# Nanobody mutations at a strand and helix site of an LpdD-like protein

The site posed a mixed chemical problem: a β-strand offered backbone hydrogen bonds, while the neighbouring helix set hydrophobic side chains beside negatively charged glutamates. The target was an LpdD-like chaperone-like domain-containing protein from Candidatus Methanosuratincola, and the binder was a 125-residue nanobody. All structures and binding effects were model predictions, so experiments might show something different.

Target sequence: MGITASFGKGRYRIFAEAIQAGDGIIVYVGGGERPHIGGFSLSDPPASAVSFSIPLHKDFVVSHQVSEKVSRATGKRCLAVSGIHVENATKEEISMLVNNALACTDILIELMREAGLSSTASTSPTS

Starting nanobody: DVQLVESGGGLVNPGGSLRLSCAASGRTVSDLAMGWFRQAPGKEREFVVAIGWDDSIVDAVSLEGRFTISRDNAKNTVYLQINSLRPEDTAVYYCASDAKYSGRPRINEDYYDYWGQGTLVTVSS

Predicted complex (target, then binder):
């Protein structure tokens, strides 16, 4: 899927992109002041997600929620990578960033459903 | 019923910028999904960018972020900012809106019920 979803403004802008990886899905969710790789989570239904965070990074692990949401919605294994950074973020700012990341994820899920009726044969062409 | 009128097209040099406008009437753009599509000569119409009622945005990765949608609720108008223009951006640009769907941005043109007449952007070579 060659689509980027974004939500939020300025230093609170989050973007997300999904890639089909065979019978699984990879999602990158980045944003804030400096997108990067802060952590990742793997959800493989019916098992719960397994998460890793990069040591000494002050990021929150939104990738856990993203991977679970995508995996539950699609029934597929999902690797979510997150890289959201806002310097000295308050609890309120972190909550906003997480909500924006989940909003992007919901958009991607809806777009994957839009395309998914055509994907029992693993096709990727747009109409 | 929603009526959409695009404006702002024209001839521009490569590397330049252009802002297209889509004035809406009949309904408030803040309640709708609004999208931009384009059709180059001899090609199928393709998705460019869309904005939802909640300001969520979906755009095409292949356009490398050069196309930015925005909304001015006071003027009931949606804009398309096109930067770093290239000759392959030459196309008729269409504004579209949904009427029956959740107001969420969509990439498939079949989700959009109302369309403007289009405005031509020509990028000289």
């Amino acid at each position: 899927m060659g689509i980027t979803a974004s939500f939020g403004k300025g230093r609170y802008r989050i973007f997300a992109e999904a890639i089909q990886a065979g019978d699984g899905i990879i999602v990158y969710v980045g944003g804030g002041e400096r997108p990067h790789i802060g952590g990742f989570s793997l959800s493989d239904p019916p098992a719960s997600a397994v998460s890793f965070s990069i040591p000494l990074h002050k990021d929150f692990v939104v990738s856990h929620q993203v991977s679970e949401k995508v995996s539950r919605a699609t029934g597929k294994r999902c690797l979510a990578v997150s890289g959201i950074h806002v310097e000295n973020a308050t609890k309120e700012e972190i909550s906003m960033l997480v909500n924006n990341a989940l909003a992007c994820t919901d958009i991607l899920i809806e777009l994957m459903r839009e395309a998914g009726l055509s994907s029992t044969a693993s096709t990727s062409p747009t109409s | 019923d929603v009526q959409l009128v695009e404006s702002g097209g024209g001839l521009v040099n490569p590397g330049g910028s252009l802002r297209l406008s889509c004035a809406a009437s009949g309904r408030t753009v803040s309640d709708l999904a609004m999208g931009w599509f384009r059709q180059a000569p001899g090609k199928e119409r393709e998705f460019v960018v869309a904005i939802g009622w909640d300001d969520s945005i979906v755009d095409a990765v292949s356009l490398e972020g050069r196309f930015t949608i925005s909304r001015d609720n006071a003027k009931n108008t949606v804009y398309l900012q096109i930067n770093s223009l290239r000759p392959e951006d030459t196309a008729v640009y269409y504004c579209a809106s949904d009427a029956k769907y959740s107001g969420r941005p969509r990439i498939n043109e079949d989700y959009y019920d109302y369309w403007g007449q289009g405005t031509l952007v020509t990028v000289s070579s």

Numbering ran sequentially along each chain, without an antibody scheme. Mutations always refer to the nanobody, and each step was compared with the parent sequence, the best design up to that point.

## CDR2 on the strand and CDR3 on the helix

Step 1 introduced p.Ala99Val + p.Ile107Leu. Ala99 had no steady target contact, while nanobody Ile107 packed against target Ile3 and Leu111. The variant ranked about level with the parent sequence and was not retained. Leu107 kept both contacts and added a backbone hydrogen bond to target Glu114, while Val99 made none. The two aliphatic isomers seemed to fill the space similarly.

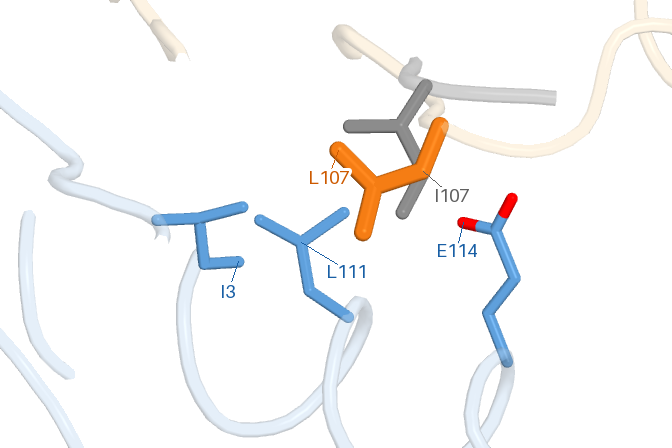
p.Ile107Leu is shown with target Ile3, Leu111 and Glu114 (old side chain gray, new one orange, target residues blue). Each close-up shows one of several predicted models, with close polar atoms joined by dashes; the discussion ignores those that don't recur across predictions.

In step 2, p.Ile57Met + p.Arg106Phe replaced a residue that paired through its backbone with target Ser6, and an arginine that formed a salt bridge with target Glu110 and lay against Glu114. Predicted binding was far weaker, and no reliable pose emerged. Losing a positive charge beside two glutamates was a plausible cause, although Met57 could have contributed.

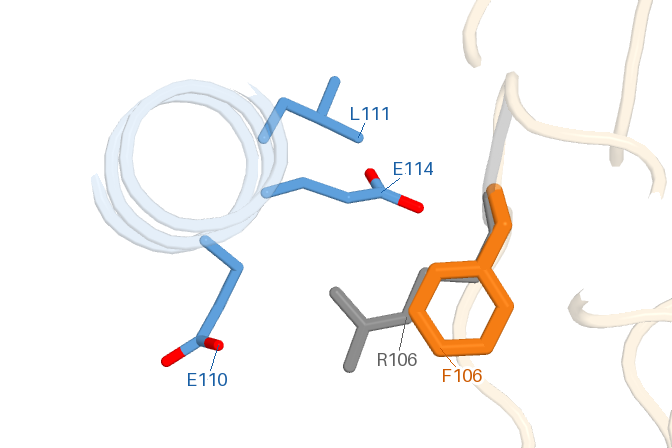
p.Arg106Phe is overlaid on the earlier pose, with target Glu110, Leu111 and Glu114.

Step 3 combined p.Ser56Phe + p.Pro105Leu + p.Tyr111Arg. Ser56 rested on target Phe7 and Ile107, Pro105 grazed target Leu111, and Tyr111 lay against target Glu114. This variant ranked much worse and could not be placed confidently. Phenylalanine may have crowded the space that serine occupied, or removing proline may have loosened CDR3.

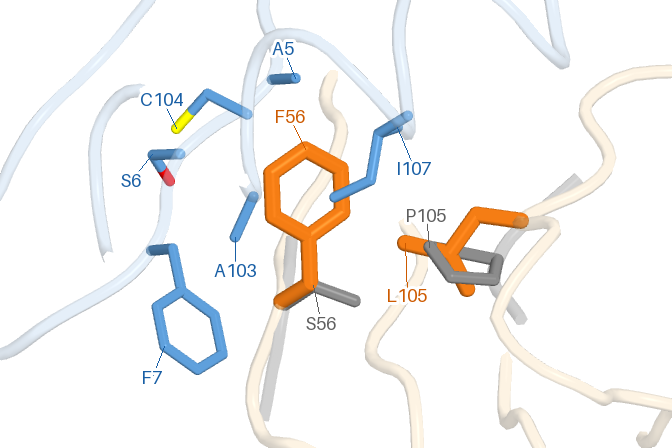
p.Ser56Phe + p.Pro105Leu are overlaid on the earlier pose, with target Ala5, Ser6, Phe7, Ala103, Cys104 and Ile107.

Step 4 made p.Val58Ala + p.Asp59Asn + p.Tyr111Arg. Val58 touched target Ala5 and Leu111, Asp59 paired with the backbone of target Thr4, and Tyr111 contacted target Glu114. The set was predicted to strengthen binding and became the parent sequence. Ala58 kept only the Leu111 contact, Asn59 preserved the pairing, and Arg111 added a salt bridge to Glu114. Nanobody Asn108 gained a hydrogen bond to that glutamate's backbone, while Ser56 lost contact with target Phe7. Better charge matching may have helped, and the tolerance of Arg111 here pointed to the other two mutations in step 3.

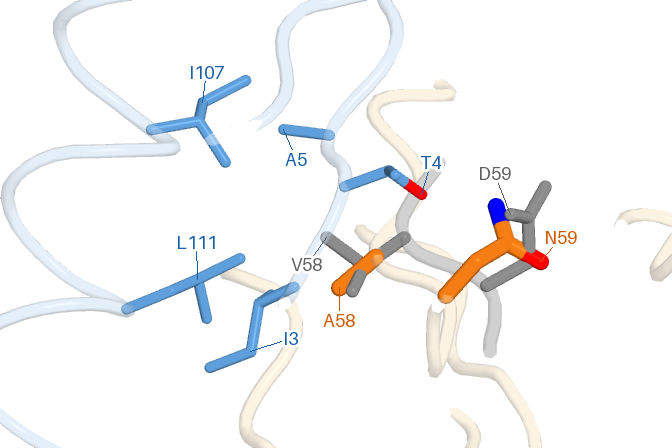
p.Val58Ala + p.Asp59Asn are shown with target Ile3, Thr4, Ala5, Ile107 and Leu111.

## The helix face and adjoining strand

Step 5 applied p.Asn59Leu + p.Arg106Pro + p.Ile107Phe + p.Arg111Asn. Asn59 paired with target Thr4, and both arginines now formed salt bridges with target Glu114. Nanobody Ile107 touched target Ile3, Glu114 and Ala115, with a backbone hydrogen bond to Glu114. The result ranked far worse, with no dependable binding geometry. Removing both charges while constraining the loop with proline may have disrupted CDR3.

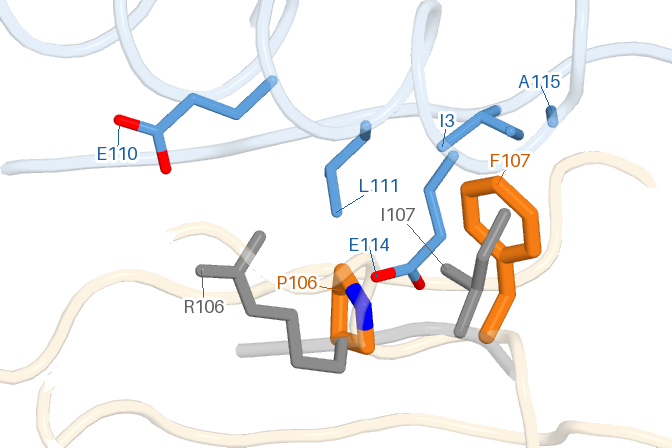
p.Ile107Phe + p.Arg106Pro are overlaid on the earlier pose, with target Ile3, Glu110, Leu111, Glu114 and Ala115.

Step 6, p.Arg104Tyr + p.Arg106Tyr, changed an arginine that brushed target Ile107 and Glu110 and another that bridged to target Glu114. Predicted binding weakened sharply, and the pose became uncertain. Tyrosine probably could not replace the attraction of arginine to this acidic face.

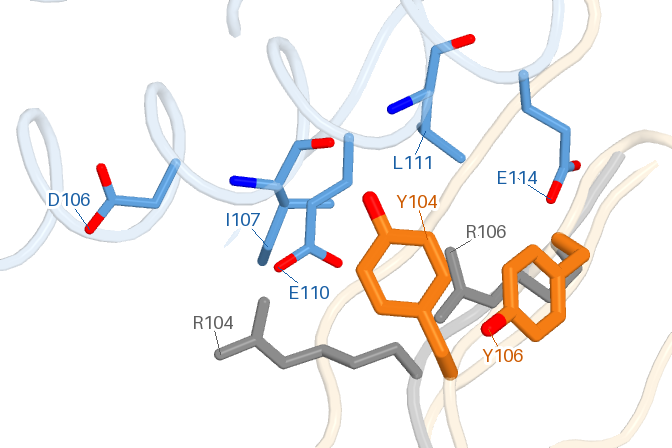
p.Arg104Tyr + p.Arg106Tyr are overlaid on the earlier pose, with target Asp106, Ile107, Glu110, Leu111 and Glu114.

Step 7 introduced p.Ile57Ser + p.Asn59Leu + p.Pro105Gly + p.Ile107Arg. The first two positions paired with target Ser6 and Thr4, Pro105 lightly touched target Ile107 and Leu111, and nanobody Ile107 sat against target Ile3, Glu114 and Ala115. The variant ranked far worse and lacked a trustworthy pose. A charge beside Ile3 and Ala115 may have been costly, as may the flexibility of glycine.

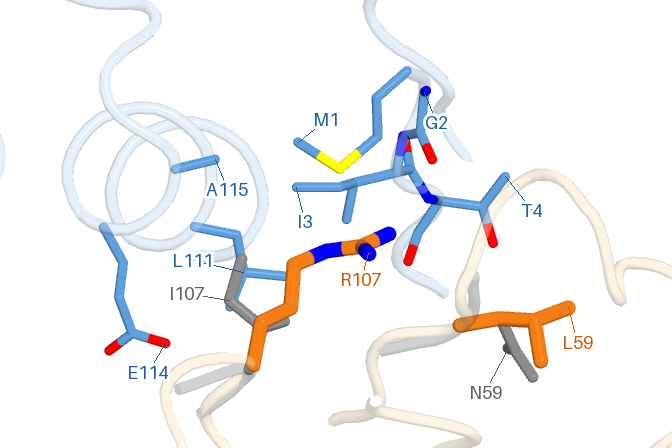
p.Ile107Arg + p.Asn59Leu are overlaid on the earlier pose, with target Met1, Gly2, Ile3, Thr4, Leu111, Glu114 and Ala115.

Step 8 paired p.Asp55Glu + p.Ile107Phe. Asp55 packed against target Lys9 and formed a salt bridge with it, while nanobody Ile107 still touched target Ile3, Glu114 and Ala115. Predicted binding was much stronger, making this the parent sequence. Glu55 retained the salt bridge, and Phe107 kept the existing contacts while also reaching target Leu111. Nanobody Phe47, Ser56 and Arg104 gained packing on target Ile3, Phe7 and Ile107, respectively, although Arg106 and Arg111 lost their salt bridges to Glu114. The ring plausibly filled the hydrophobic space between strand and helix more completely, but its effect was not separated from that of Glu55.

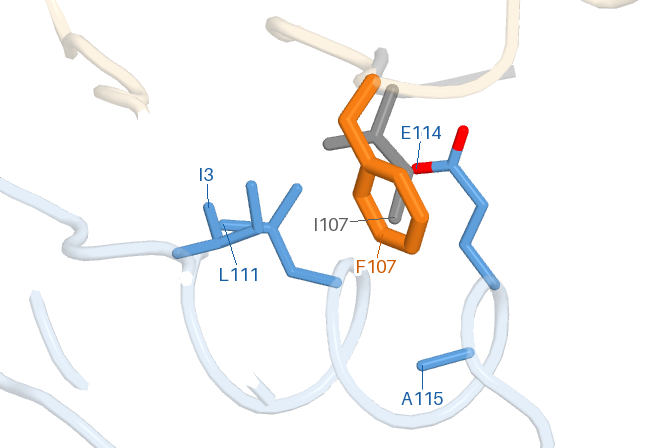
p.Ile107Phe is shown with target Ile3, Leu111, Glu114 and Ala115.

In step 9, p.Arg104His + p.Phe107Tyr altered an arginine that now touched target Ile107 and bridged to Glu110, together with the ring lying among target Ile3, Leu111, Glu114 and Ala115. The pair ranked much worse and gave no credible pose. Histidine, shorter and mostly neutral, probably could not sustain the salt bridge, and the tyrosine hydroxyl may have fitted poorly.

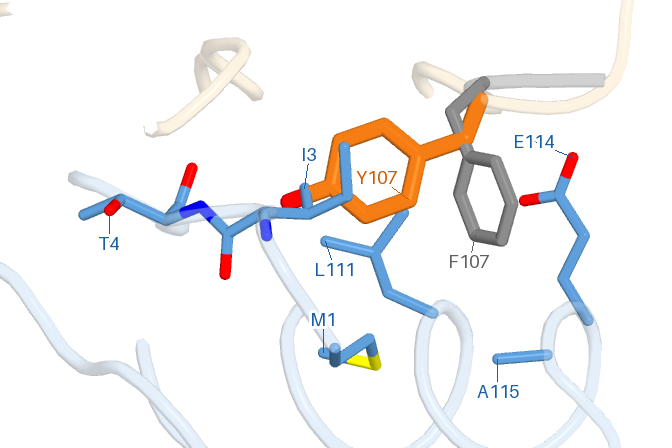
p.Phe107Tyr is overlaid on the earlier pose, with target Met1, Ile3, Thr4, Leu111, Glu114 and Ala115.

Step 10 comprised p.Ala58Asn + p.Arg106Val + p.Phe107Ala + p.Asn108Gly. Ala58 and Phe107 shared target Leu111, Arg106 bridged to target Glu110, and Asn108 hydrogen-bonded to target Glu114. These mutations were predicted to weaken binding greatly, leaving the pose unresolved. Hydrophobic bulk, a charge and a hydrogen-bonding side chain were removed together, and any could have mattered.

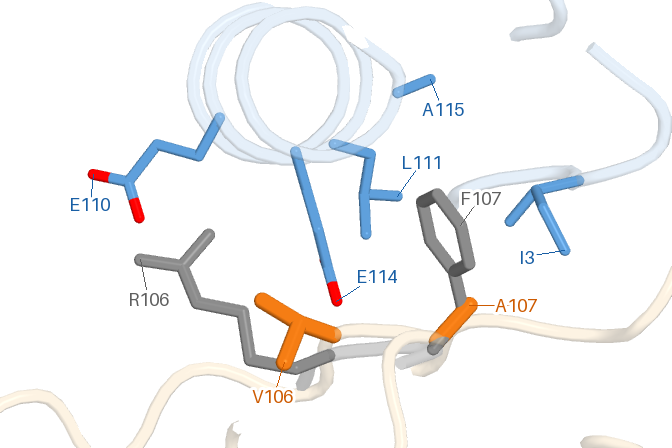
p.Phe107Ala + p.Arg106Val are overlaid on the earlier pose, with target Ile3, Glu110, Leu111, Glu114 and Ala115.

## The periphery and the contacting loops

Step 11 made p.Asp31Thr + p.Ile57Glu + p.Asp98Asn + p.Ser102Gly. Of the replaced residues, only Ile57 steadily contacted the target, through backbone pairing with Ser6. The variant ranked better and was adopted as the parent sequence. Glu57 kept the pairing, and the other three positions still had no steady contact. Nanobody Glu55 gained packing on target Lys9, and Pro105 on target Ile107. These contacts did not clearly explain the gain, which may have been indirect.

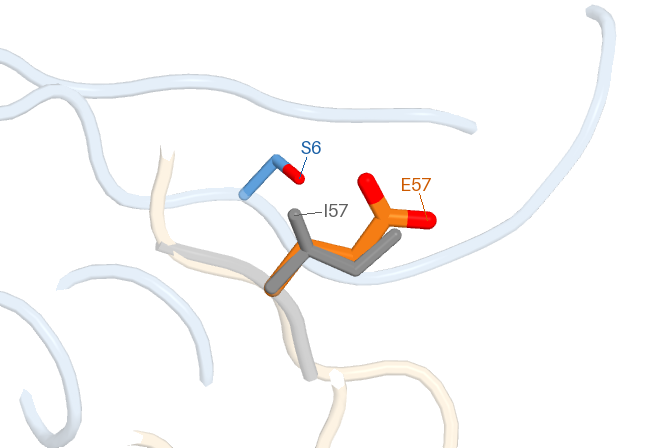
p.Ile57Glu is shown with target Ser6.

Step 12 introduced p.Arg104Thr + p.Arg106Tyr + p.Asn108Asp + p.Arg111Glu. Arg104 and Arg106 both bridged to target Glu110, while Asn108 and Arg111 contacted target Glu114. Predicted binding fell steeply, and no convincing pose was found. Removing three positive charges and adding two negative ones probably set CDR3 against the acidic helix.

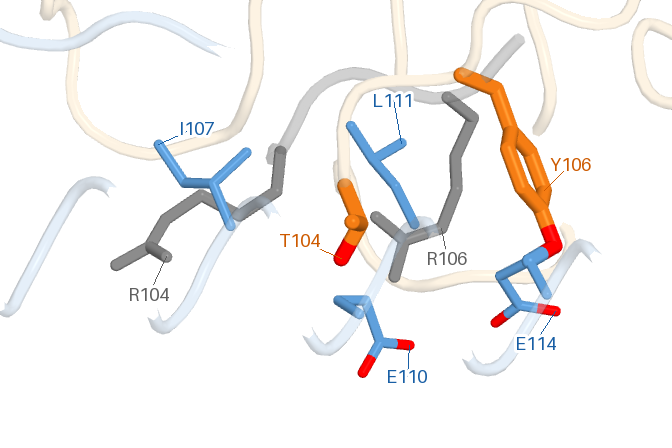
p.Arg106Tyr + p.Arg104Thr are shown with target Ile107, Glu110, Leu111 and Glu114.

Step 13 combined p.Ser56Thr + p.Asn59Thr + p.Arg111Ser. Ser56 touched target Phe7 and Ile107, Asn59 paired with target Thr4, and Arg111 rested on target Glu114. The design ranked far worse, with an uncertain placement. Even one extra methyl group may have crowded position 56, though the other mutations were also candidates.

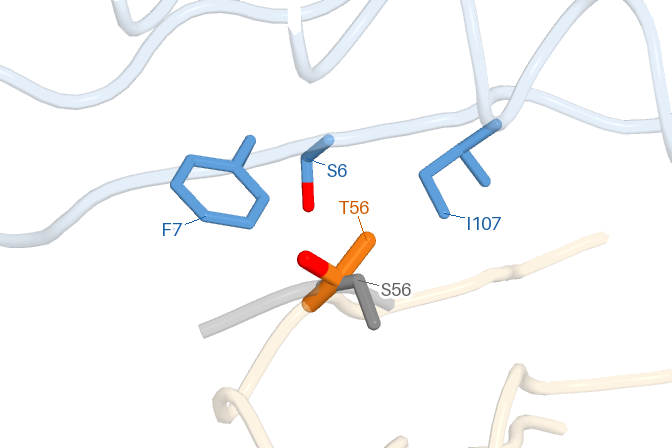
p.Ser56Thr is overlaid on the earlier pose, with target Ser6, Phe7 and Ile107.

Step 14 applied p.Asp54Phe + p.Arg104Asn + p.Asn108Asp + p.Arg111Thr. Asp54 lay against target Phe7, Arg104 bridged to target Glu110, and the other two residues contacted target Glu114. Predicted binding was far weaker, again without a reliable pose. As in step 12, a more negative CDR3 offered a likely explanation, which obscured the effect of Phe54.

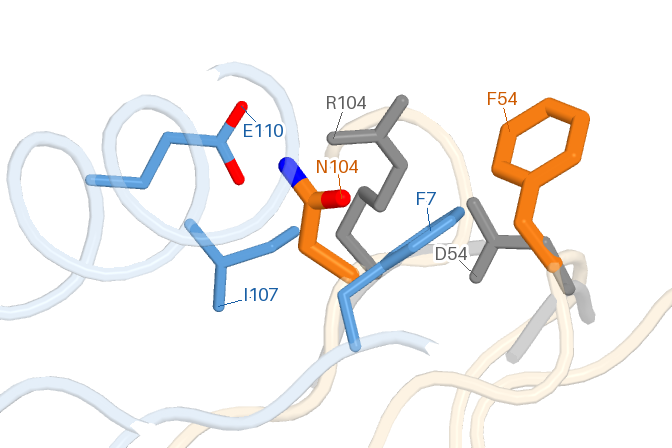
p.Arg104Asn + p.Asp54Phe are overlaid on the earlier pose, with target Phe7, Ile107 and Glu110.

Step 15 made p.Glu55Arg + p.Ala58Val + p.Pro105Gln + p.Phe107Leu. Glu55 lay along target Phe7, Gly8 and Lys9, with a backbone hydrogen bond to Gly8. Pro105 touched target Ile107, and Ala58 and Phe107 both met target Leu111. The combination ranked much worse and could not be positioned with confidence. Arg55 may have repelled Lys9, and leucine, adequate in step 1, probably filled less space than the ring.

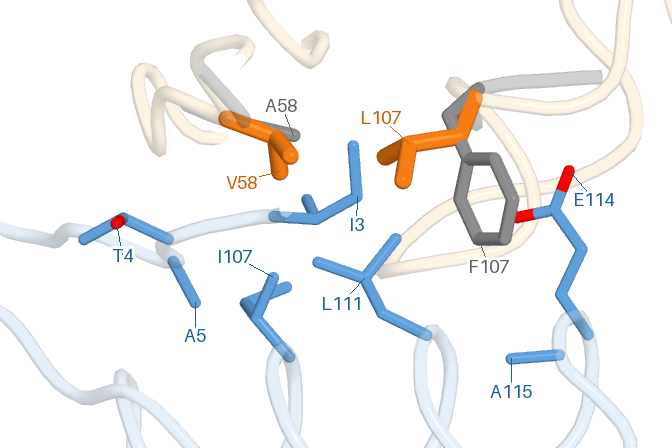
p.Phe107Leu + p.Ala58Val are overlaid on the earlier pose, with target Ile3, Thr4, Ala5, Ile107, Leu111, Glu114 and Ala115.

Step 16 introduced p.Asp54Asn + p.Glu55Asp + p.Glu57Ile + p.Arg111Tyr. Asp54 touched target Phe7, Glu55 lay along target Phe7 to Lys9, Glu57 paired with target Ser6, and Arg111 contacted target Glu114. The set was predicted to weaken binding greatly. Asn54, Ile57 and Tyr111 kept their predecessors' contacts. Asp55 formed a salt bridge with Lys9 but lost the packing and the backbone bond to target Gly8. Nanobody Val61 gained contact with target Thr4, while Pro105 lost target Ile107. The shorter acid may have fitted the target loop less well, although three mutations accompanied it.

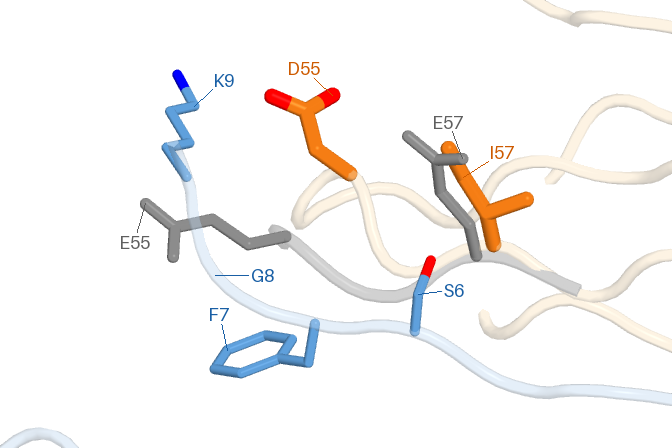
p.Glu55Asp + p.Glu57Ile are shown with target Ser6, Phe7, Gly8 and Lys9.

## The whole interface

The best design came from step 11 and also carried the mutations of steps 4 and 8. It ranked far better than the starting nanobody, with a confidently predicted interface.

Final nanobody: DVQLVESGGGLVNPGGSLRLSCAASGRTVSTLAMGWFRQAPGKEREFVVAIGWDESEANAVSLEGRFTISRDNAKNTVYLQINSLRPEDTAVYYCASNAKYGGRPRFNEDRYDYWGQGTLVTVSS

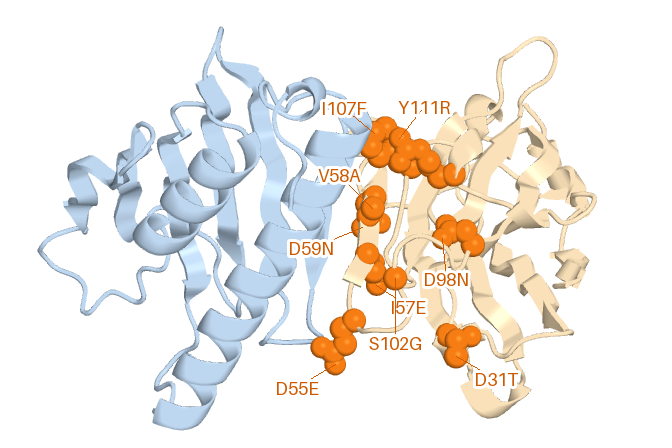
The final complex is shown with the target in pale blue, the binder in pale orange, and side chains that differ from the start as orange spheres.

Because mutations came in groups, single-position preferences remained inferences. Along the strand and its flanking loops, the predictions favored backbone pairing of nanobody positions 61, 59, 57 and 55 with target Gly2, Thr4, Ser6 and Gly8. They favored glutamate at 55, near target Lys9, and small side chains at 56 and 58. Between strand and helix, they favored phenylalanine at nanobody position 107, against target Ile3, Leu111 and Ala115, with framework Phe47 and Val61 also covering Ile3.

On the helix, the predictions favored nanobody Arg104 and Arg106 at target Glu110, Pro105 on target Ile107, and Asn108 and Arg111 at target Glu114. They disfavored combinations that removed Arg104, Pro105 or Arg106, placed acidic residues opposite the helix glutamates, enlarged Ser56, or put a small or polar side chain at nanobody position 107.